Scientist: What is the target, and what are we starting from?

Colleague: The target is an SIS domain-containing protein from a Chloroflexota bacterium, and the binder is a 63-residue minibinder. Everything said here about structure and binding is calculated; none of it has been measured.

Target sequence: MKSVQEYIKAQKQLLDQLQLTPVDQVIARLERARVEGQRVFLFGNGGSAATASHFACDLGKGTIQPDRPRIQVMSLADNVAMLTAYANDHGFDTVFADQLITYGRPGDIAIAFTASGNSPNVVRAVETAERQGLVTIAFTGFDGGKVKDRVELNVHVPVDSFALAEDAHLILTHAICEMMKLPHEPH

Starting binder: GMSPRQRRYYELLLGVLKGYLDLYREMLEEAIANGDDPEEIEYIREAIEFFEREIEDVERKLA

Here is the predicted structure of the unmutated complex.
């Protein structure tokens, strides 16, 4: 990558080639969670923690519509006190998994944002969510890492770049929210 | 049983799911007609199965 123009060109090509079927399936799961009162838990590290927080705001507030249930969503990356307490007392690998143990119930949704697919605290949280009967979703990059084979739905962005993958994840979470703002009509 | 409001919510959800099923069935027909990559066709078939299962589950709730 030698210029901003090359970066933009690479992003355009990547977006044109994405498999979008899992995105539609994620929307379906989130709409069902809205109706059934299931909770949505988002998590990730670094830039992906920021993505989790951003998506929590857009999904929880941005999709409010008259005469429809609100989406009960939170980012597990938002409470610094809780993150540091778990990291200090139980190990950094536990910081998302331990929150899922406390809050998650069968049928709730866990969504991981993880370009590598290999961060230990993310892998552990996905495994914990699976054991608790949560619906598991990951937004991944690179080759999808360990999480690609552990989640029900993998929104995979096949690129060997943290920046390109994380940009695509944010574009897709915005697209999800835009679709969920649309009026629903009986078929 | 289910409240009238909760029933309406499930009916709206069913509309969303059936809309996706219709879309993916059209995509499958087009992909086959165009001779698309067999792996791509399989992704579409798996999506159809996913939406069919979701619809069945919701219809059981409404029954």
């Amino acid at each position: 990558m030698k210029s901003v123009q090359e970066y933009i060109k690479a992003q355009k090509q990547l977006l044109d080639q994405l498999q979008l079927t899992p995105v539609d399936q994620v929307i379906a799961r989130l709409e069902r969670a809205r109706v059934e009162g299931q909770r949505v838990f988002l998590f990730g590290n670094g830039g992906s923690a920021a993505t989790a927080s951003h998506f929590a705001c857009d999904l929880g507030k941005g999709t409010i519509q008259p005469d429809r249930p609100r989406i009960q969503v939170m980012s597990l990356a938002d409470n610094v006190a809780m993150l540091t307490a778990y990291a200090n007392d139980h190990g950094f690998d536990t910081v998302f998994a331990d929150q899922l143990i406390t809050y998650g119930r069968p049928g709730d949704i866990a969504i991981a944002f993880t370009a590598s697919g290999n961060s230990p605290n993310v892998v552990r949280a996905v495994e914990t969510a699976e054991r608790q009967g949560l619906v598991t979703i990951a937004f991944t990059g690179f080759d999808g890492g360990k999480v690609k084979d552990r989640v029900e739905l993998n929104v995979h962005v096949p690129v060997d770049s943290f920046a390109l993958a994380e940009d695509a994840h944010l574009i897709l979470t915005h697209a999800i929210c835009e679709m969920m703002k649309l009026p629903h009509e009986p078929h | 049983g289910m409240s009238p409001r909760q029933r309406r919510y499930y009916e709206l959800l069913l509309g969303v799911l059936k809309g996706y099923l219709d879309l993916y069935r059209e995509m499958l027909e087009e992909a086959i007609a165009n001779g698309d990559d067999p792996e791509e066709i399989e992704y579409i078939r798996e999506a159809i199965e996913f939406f069919e299962r979701e619809i069945e589950d919701v219809e059981r709730k409404l029954a």

Scientist: How does the starting design sit?

Colleague: Two binder helices lie against the target's helical stretch from Thr21 to Glu36 and nearby loops. On the binder's first helix, Tyr9, Tyr10 and Leu13 cluster around target Val35, while Tyr20 and Tyr24 reach target Asp24. On its second, Phe50 and Phe51 cover target Gln25, and Glu54 and Asp57 form salt bridges with target arginines. The modelled surface is therefore mixed: some greasy patches, plenty of charge.

Scientist: First step: hey, asparagine in place of Tyr9 plus tyrosine in place of Phe51: good idea or bad idea for binding?

Colleague: Bad idea; predicted binding drops, so the starting design stays the running best. Tyr9 touches the target's Val35, Arg68 and Pro69; Asn9 loses Arg68. Phe51 rests on target Asp24 and Gln25, whereas Tyr51 hydrogen-bonds to Asp24's backbone instead. Lost aromatic contact may be the cost, but the pair can't be separated here.

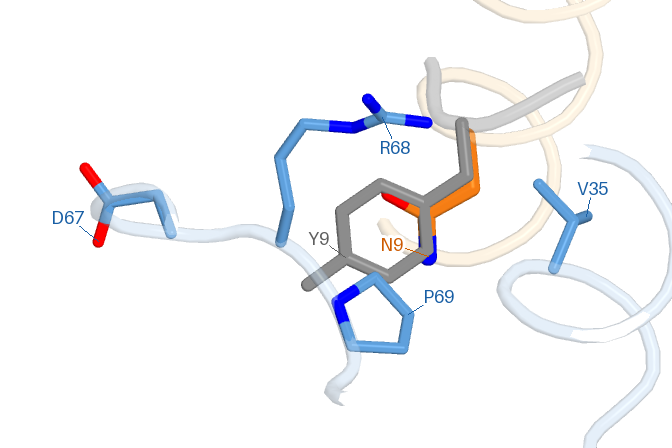
Close-up of asparagine (orange) in place of Tyr9 (gray), with the target's Val35, Asp67, Arg68 and Pro69 in blue. Dashes in these pictures mark polar contacts in a single prediction; the discussion ignores those that don't recur across predictions.

Scientist: Does asparagine in place of Tyr9, now with aspartate in place of Glu40, undermine what the running best already does well?

Colleague: No, it builds on it: the prediction is better, and this becomes the running best. The contacts don't explain why. Asn9 again keeps only target Val35 and Pro69, and the shorter Asp40 loses Glu40's hydrogen bond to target Gln19. Still, Asn9 can evidently sit in an improved design, which casts more suspicion on the first step's Tyr51.

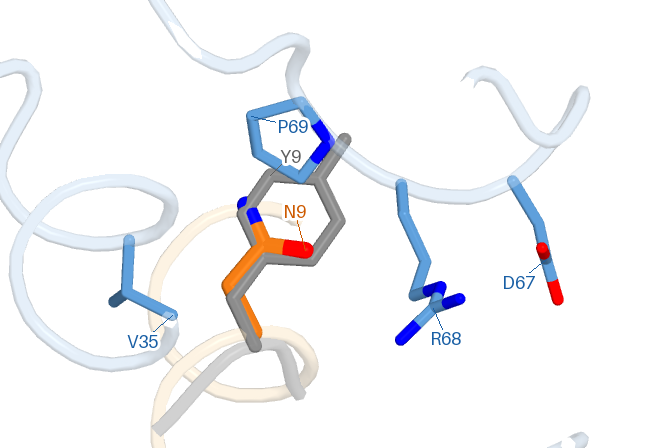
Close-up of asparagine in place of Tyr9, with the target's Val35, Asp67, Arg68 and Pro69.

Scientist: Is the variant with aspartate in place of Asn9 and leucine in place of Val16 predicted to bind more strongly?

Colleague: Yes, it appears to bind more strongly, and it is the new running best. Asp9 keeps target Val35 and Pro69 and adds a salt bridge with target Arg68, a likely reason for the gain. Nearby, binder Arg8 now hydrogen-bonds to the backbone of target Asp67. Leu16 trades Val16's contact with target His184 for one with Glu31, so its share is unclear.

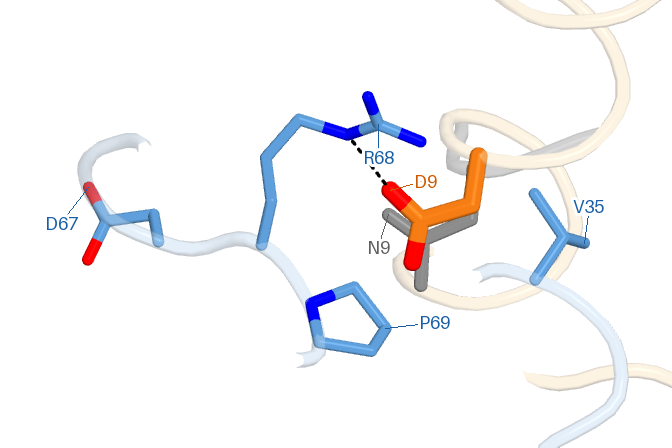
Close-up of aspartate in place of Asn9, with the target's Val35, Asp67, Arg68 and Pro69.

Scientist: Would you keep or drop glutamate in place of Arg8 with arginine in place of Ala47?

Colleague: Drop it; predicted binding suffers badly. Glu8 finds no lasting partner on the target, so Arg8's bond to Asp67's backbone is gone. Arg47 does gain contact with target Thr21 and Gln25, including a hydrogen bond to Gln25, but that doesn't rescue the pair. Reversing the charge beside target Asp67 probably hurts.

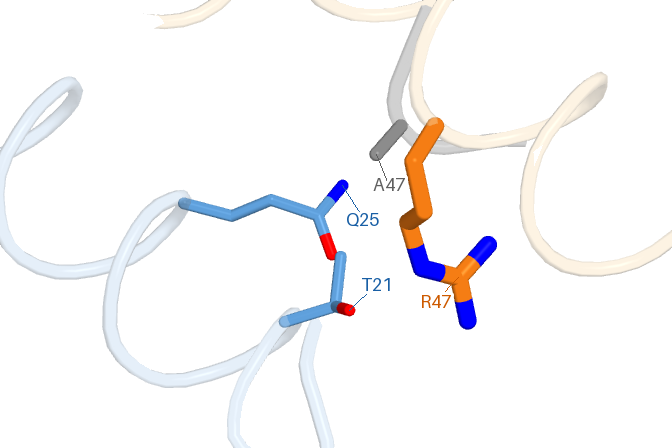
Close-up of arginine in place of Ala47, with the target's Thr21 and Gln25.

Scientist: Up, down or flat: phenylalanine in place of Tyr20 and threonine in place of Phe50?

Colleague: Down, and by a lot in the prediction; the running best stands. Phe20 keeps target Asp24 and Ile27 and adds Ala28, so it shows no obvious loss. Phe50 covers target Gln25 and Arg29, while Thr50 only grazes Gln25. The small, polar threonine probably gives up too much surface, though the swaps came together.

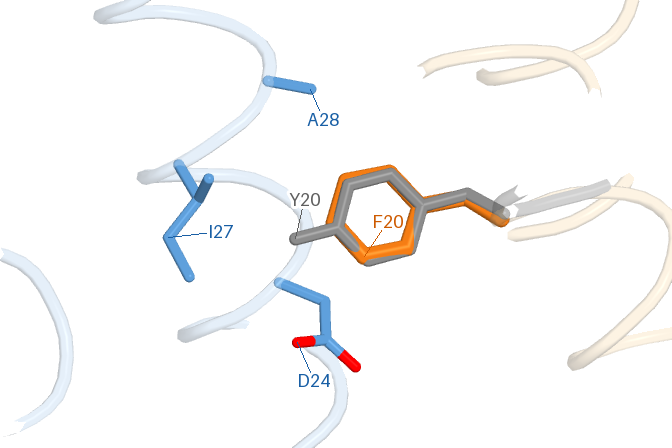
Close-up of phenylalanine in place of Tyr20, with the target's Asp24, Ile27 and Ala28.

Scientist: Hey, leucine in place of Tyr24 and arginine in place of Phe50: good or bad idea?

Colleague: Bad idea; binding is predicted to fall sharply. Leu24 keeps target Thr21 but loses Asp24, including a hydrogen bond. Arg50 leaves target Gln25 and Arg29 for a salt bridge with Glu152, and binder Glu54 loses its salt bridge with Arg29. One new charge pair likely can't repay those losses, whichever swap costs more.

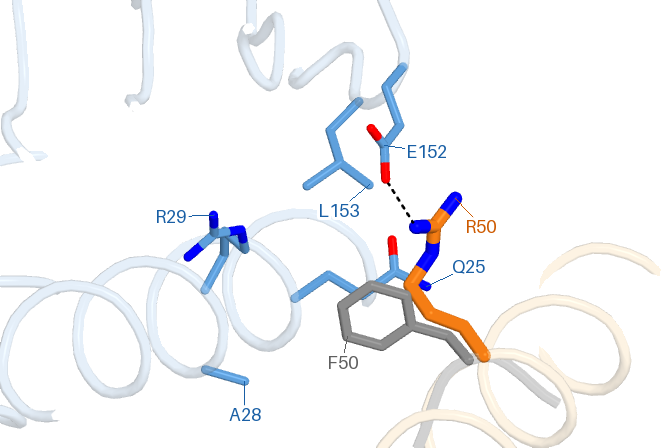
Close-up of arginine in place of Phe50, with the target's Gln25, Ala28, Arg29, Glu152 and Leu153.

Scientist: Does phenylalanine in place of Tyr10, with lysine in place of Glu54, undermine the running best?

Colleague: Yes, the prediction is far worse. Phe10 still covers target Val35 and Glu36, losing only the hydrogen bond to Glu36. Glu54 bridges target Arg29 and Arg32; Lys54 instead brings a positive charge close to Arg29. That repulsion is the likelier culprit, but this step alone can't prove it.

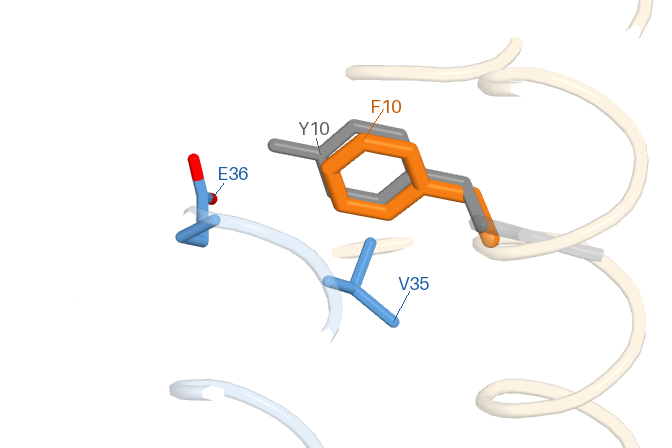
Close-up of phenylalanine in place of Tyr10, with the target's Val35 and Glu36.

Scientist: Is methionine in place of Lys18, with phenylalanine in place of Tyr43, predicted to bind more strongly?

Colleague: No, it appears comparable, so the running best is unchanged. Met18 still touches target His187, as Lys18 does, and Phe43 still touches target Gln19, as Tyr43 does. Neither the lysine's charge nor the tyrosine's hydroxyl seems to matter much here.

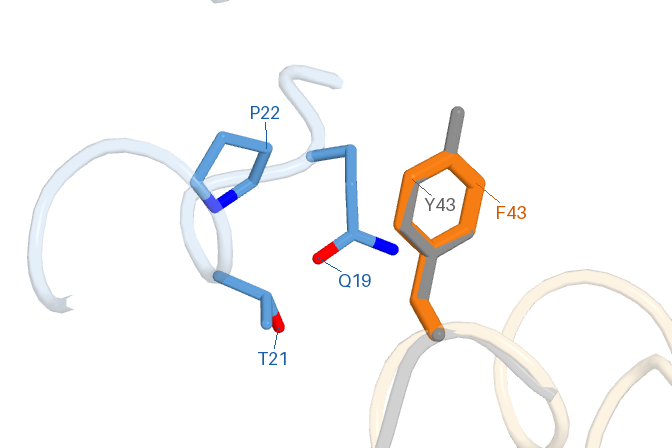
Close-up of phenylalanine in place of Tyr43, with the target's Gln19, Thr21 and Pro22.

Scientist: Keep or drop valine in place of Asp9 and tyrosine in place of Leu13?

Colleague: Drop it; predicted binding is far weaker. Val9 still touches target Val35 and Pro69 but, being uncharged, loses the salt bridge with Arg68. Arg8's bond to target Asp67 and Tyr10's to target Glu36 vanish too. Tyr13 keeps Leu13's contacts with target Glu31, Arg32 and Val35 and adds a bond to Ala28's backbone, yet the pair still fares badly.

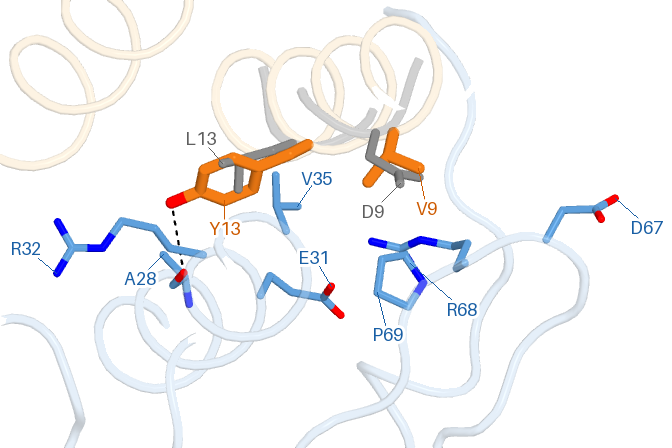
Close-up of tyrosine in place of Leu13 and valine in place of Asp9, with the target's Ala28, Glu31, Arg32, Val35, Asp67, Arg68 and Pro69.

Scientist: Up, down or flat: glutamine in place of Glu11, arginine in place of Leu12 and glutamine in place of Lys18?

Colleague: Down, in the prediction. Gln11 gains target Pro186 and a backbone-to-backbone hydrogen bond with His187, and Gln18 keeps His187. Arg12, however, puts positive charge near target Arg68, where Leu12 makes contact without charge. Asp9's salt bridge with Arg68 and Arg8's bond to Asp67 are also lost. Arg12 is the likely problem, though three swaps share the result.

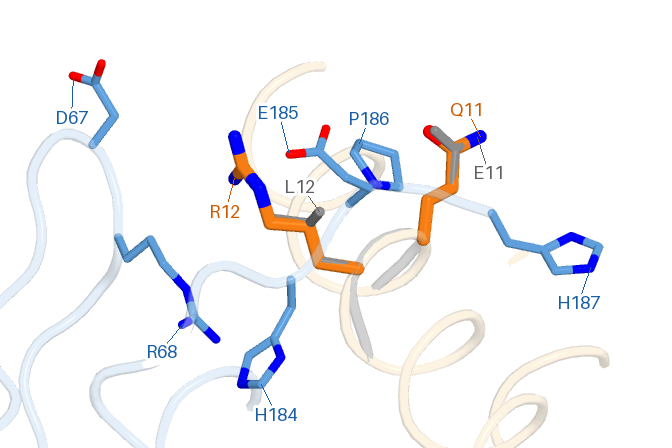
Close-up of arginine in place of Leu12 and glutamine in place of Glu11, with the target's Asp67, Arg68, His184, Glu185, Pro186 and His187.

Scientist: Hey, phenylalanine in place of Tyr10 again, this time with glutamate in place of Asp57: good or bad?

Colleague: Neither, really; binding is predicted to hold steady, and the running best stays. Phe10 again loses only the hydrogen bond to target Glu36. Glu57 preserves Asp57's salt bridge with target Arg32, as expected from its matching charge. Phe10's tolerance here strengthens the case against Lys54 in the earlier pairing.

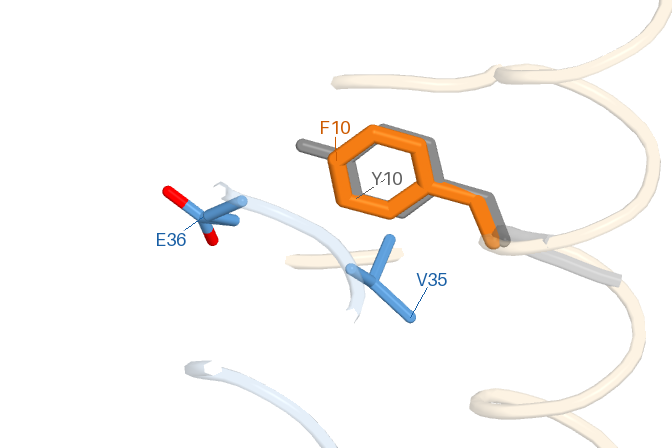
Close-up of phenylalanine in place of Tyr10, with the target's Val35 and Glu36, from the pairing with glutamate in place of Asp57.

Scientist: Does tryptophan in place of Leu13, with alanine in place of Lys61, undermine the running best?

Colleague: Yes, severely, by the prediction. Trp13 gains target Glu36 but loses Glu31, and binder Leu16 loses Glu31 as well. Ala61 touches nothing steadily, ending Lys61's salt bridge with target Glu36. The bulky tryptophan may disturb its surroundings, but losing the lysine's charge could contribute.

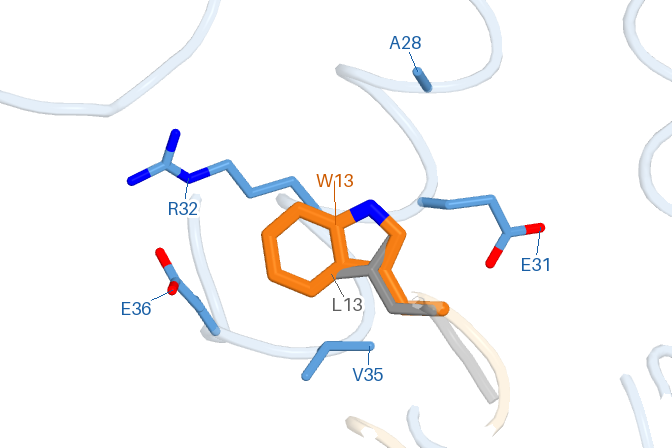
Close-up of tryptophan in place of Leu13, with the target's Ala28, Glu31, Arg32, Val35 and Glu36.

Scientist: Is lysine in place of Asp9, with tryptophan in place of Tyr43, predicted to bind more strongly?

Colleague: No, it appears to bind more weakly. Lys9 keeps target Val35 and Pro69 but swaps an attraction to Arg68 for a like charge, probably the main cost. Arg8 loses its bond to target Asp67 as well. Trp43 adds target Thr21 and Pro22 to Gln19, without saving the pair.

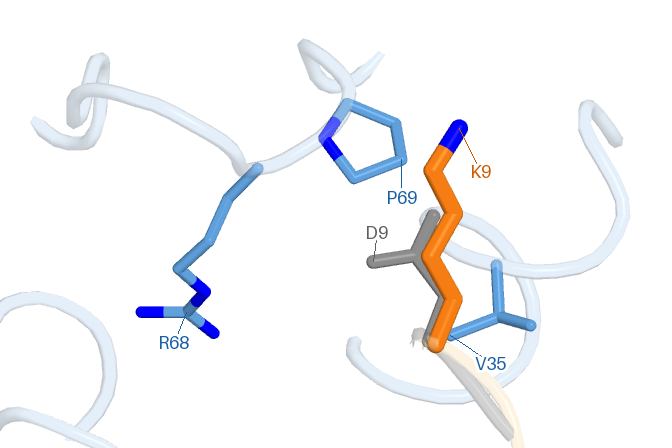
Close-up of lysine in place of Asp9, with the target's Val35, Arg68 and Pro69.

Scientist: Keep or drop phenylalanine in place of Tyr20, histidine in place of Tyr24 and methionine in place of Tyr43?

Colleague: Keep it; predicted binding improves, and this is the new running best. Phe20 adds target Ala28 to Asp24 and Ile27. His24 still touches target Thr21 and Asp24, but its hydrogen bond moves from Asp24 to Thr21. Met43 adds Thr21 and Pro22 to Gln19. Extra nonpolar contact from Phe20 and Met43 may help, but no single swap earns the credit.

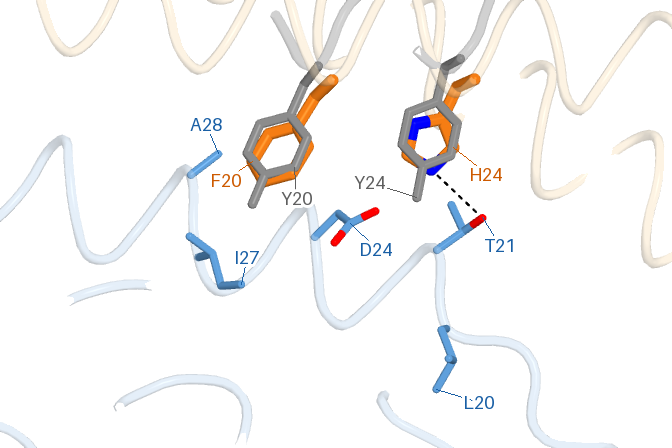
Close-up of histidine in place of Tyr24 and phenylalanine in place of Tyr20, with the target's Leu20, Thr21, Asp24, Ile27 and Ala28.

Scientist: Up, down or flat: glutamine in place of His24 and glycine in place of Ala47?

Colleague: Flat, as predicted, so the running best holds. Gln24 hydrogen-bonds to both target Thr21 and Asp24, which may offset its smaller contact area. Gly47 has only faint contact with target Thr21 and Gln25, where Ala47 rests on Gln25.

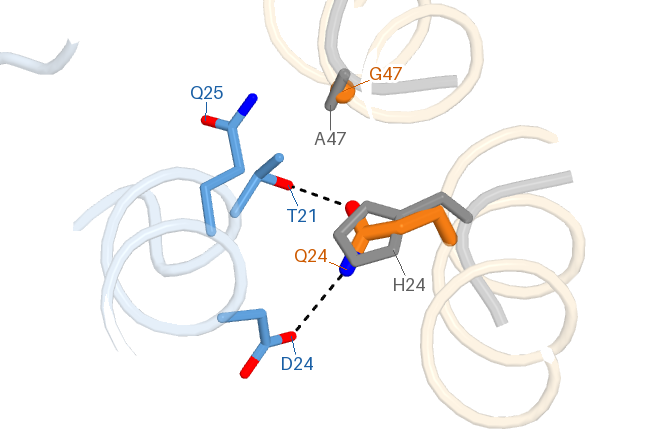
Close-up of glutamine in place of His24 and glycine in place of Ala47, with the target's Thr21, Asp24 and Gln25.

Scientist: Hey, methionine in place of Tyr10 and arginine in place of Phe51: good or bad idea?

Colleague: Bad idea; predicted binding drops steeply. Met10 keeps target Val35 but loses Glu36 entirely. Phe51 covers target Asp24 and Gln25, while Arg51 has only weak contact with Gln25 and Ala28. Lys61 gains a salt bridge with target Glu36, yet losing two aromatic side chains together probably costs more.

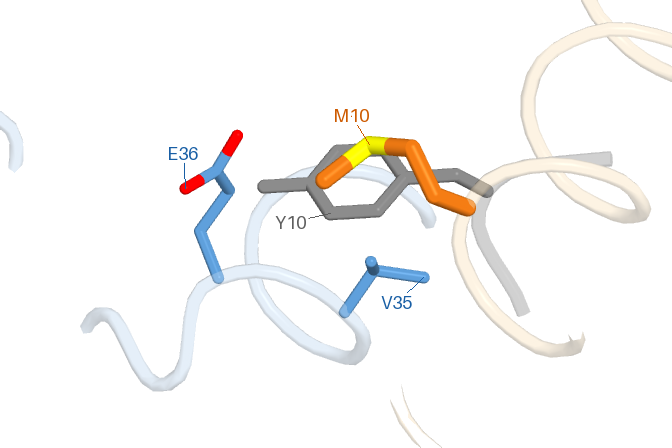
Close-up of methionine in place of Tyr10, with the target's Val35 and Glu36.

Scientist: Does histidine in place of Met27, with tryptophan in place of Glu54, undermine the running best?

Colleague: Yes, the prediction is worse. Met27 has only slight contact with target Thr21, and His27 has none that lasts. Trp54 spreads over target Ala28, Arg29 and Arg32 but, lacking negative charge, loses both of Glu54's salt bridges, the likelier cost.

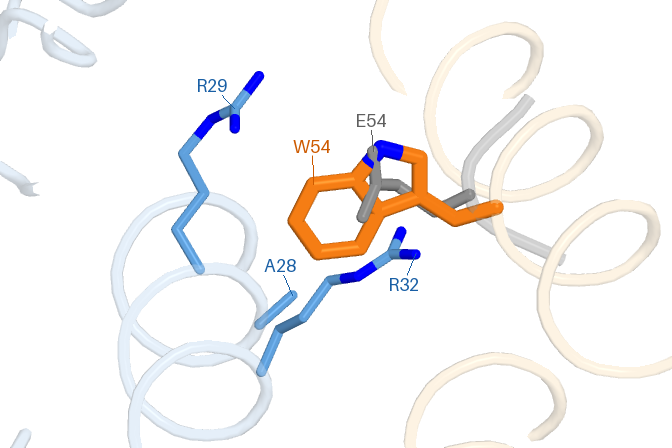
Close-up of tryptophan in place of Glu54, with the target's Ala28, Arg29 and Arg32.

Scientist: So which design comes out on top?

Colleague: The one with Phe20, His24 and Met43, which also carries Asp9, Leu16 and Asp40 from earlier steps. It is predicted to bind far better than the start, with a confident modelled interface. In it, Asp40 does hydrogen-bond to target Gln19.

Final binder: GMSPRQRRDYELLLGLLKGFLDLHREMLEEAIANGDDPEDIEMIREAIEFFEREIEDVERKLA

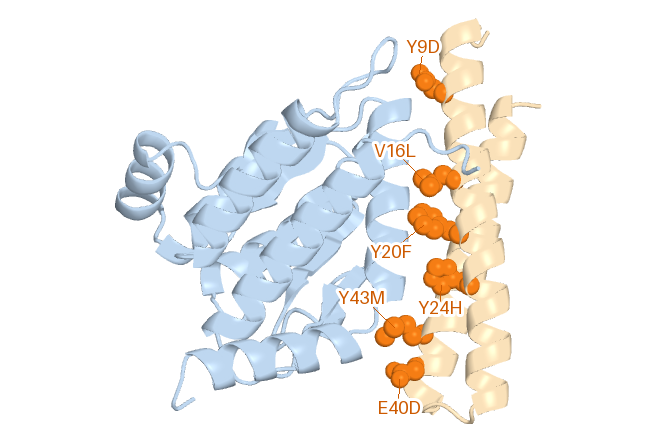
The whole final complex, target in pale blue and binder in pale orange, with the side chains that differ from the start as orange spheres.

Scientist: What does this target want from a binder?

Colleague: The predictions favor matching its charges first. Position 9 wants aspartate facing target Arg68; valine and lysine there both appear in weaker pairs. Position 54 wants glutamate between target Arg29 and Arg32, since lysine and tryptophan each come with losses. Position 57 accepts either acid against Arg32. Arg8 looks worth keeping for target Asp67's backbone, though its only replacement was paired.

Scientist: And the greasy positions?

Colleague: Keep phenylalanine at 50 and 51, over target Gln25 and its neighbors; every replacement tried there sits in a weaker design. Keep leucine at 13, near Val35, where tyrosine and tryptophan both accompany large losses, and at 12, where arginine crowds Arg68. Position 10 wants an aromatic: phenylalanine can stand in for tyrosine, while methionine appears only in a much weaker pair. Phe20 and Met43 belong to the best design, but their separate shares are unknown.

Scientist: Where is there freedom?

Colleague: At 24, histidine and glutamine look interchangeable beside target Thr21 and Asp24, and 47 tolerates alanine or glycine. What to avoid is positive charge near target Arg29 or Arg68, and giving up aromatic cover over Gln25 for a small or charged side chain. Since most swaps came in groups, these are leanings from predictions, not settled rules.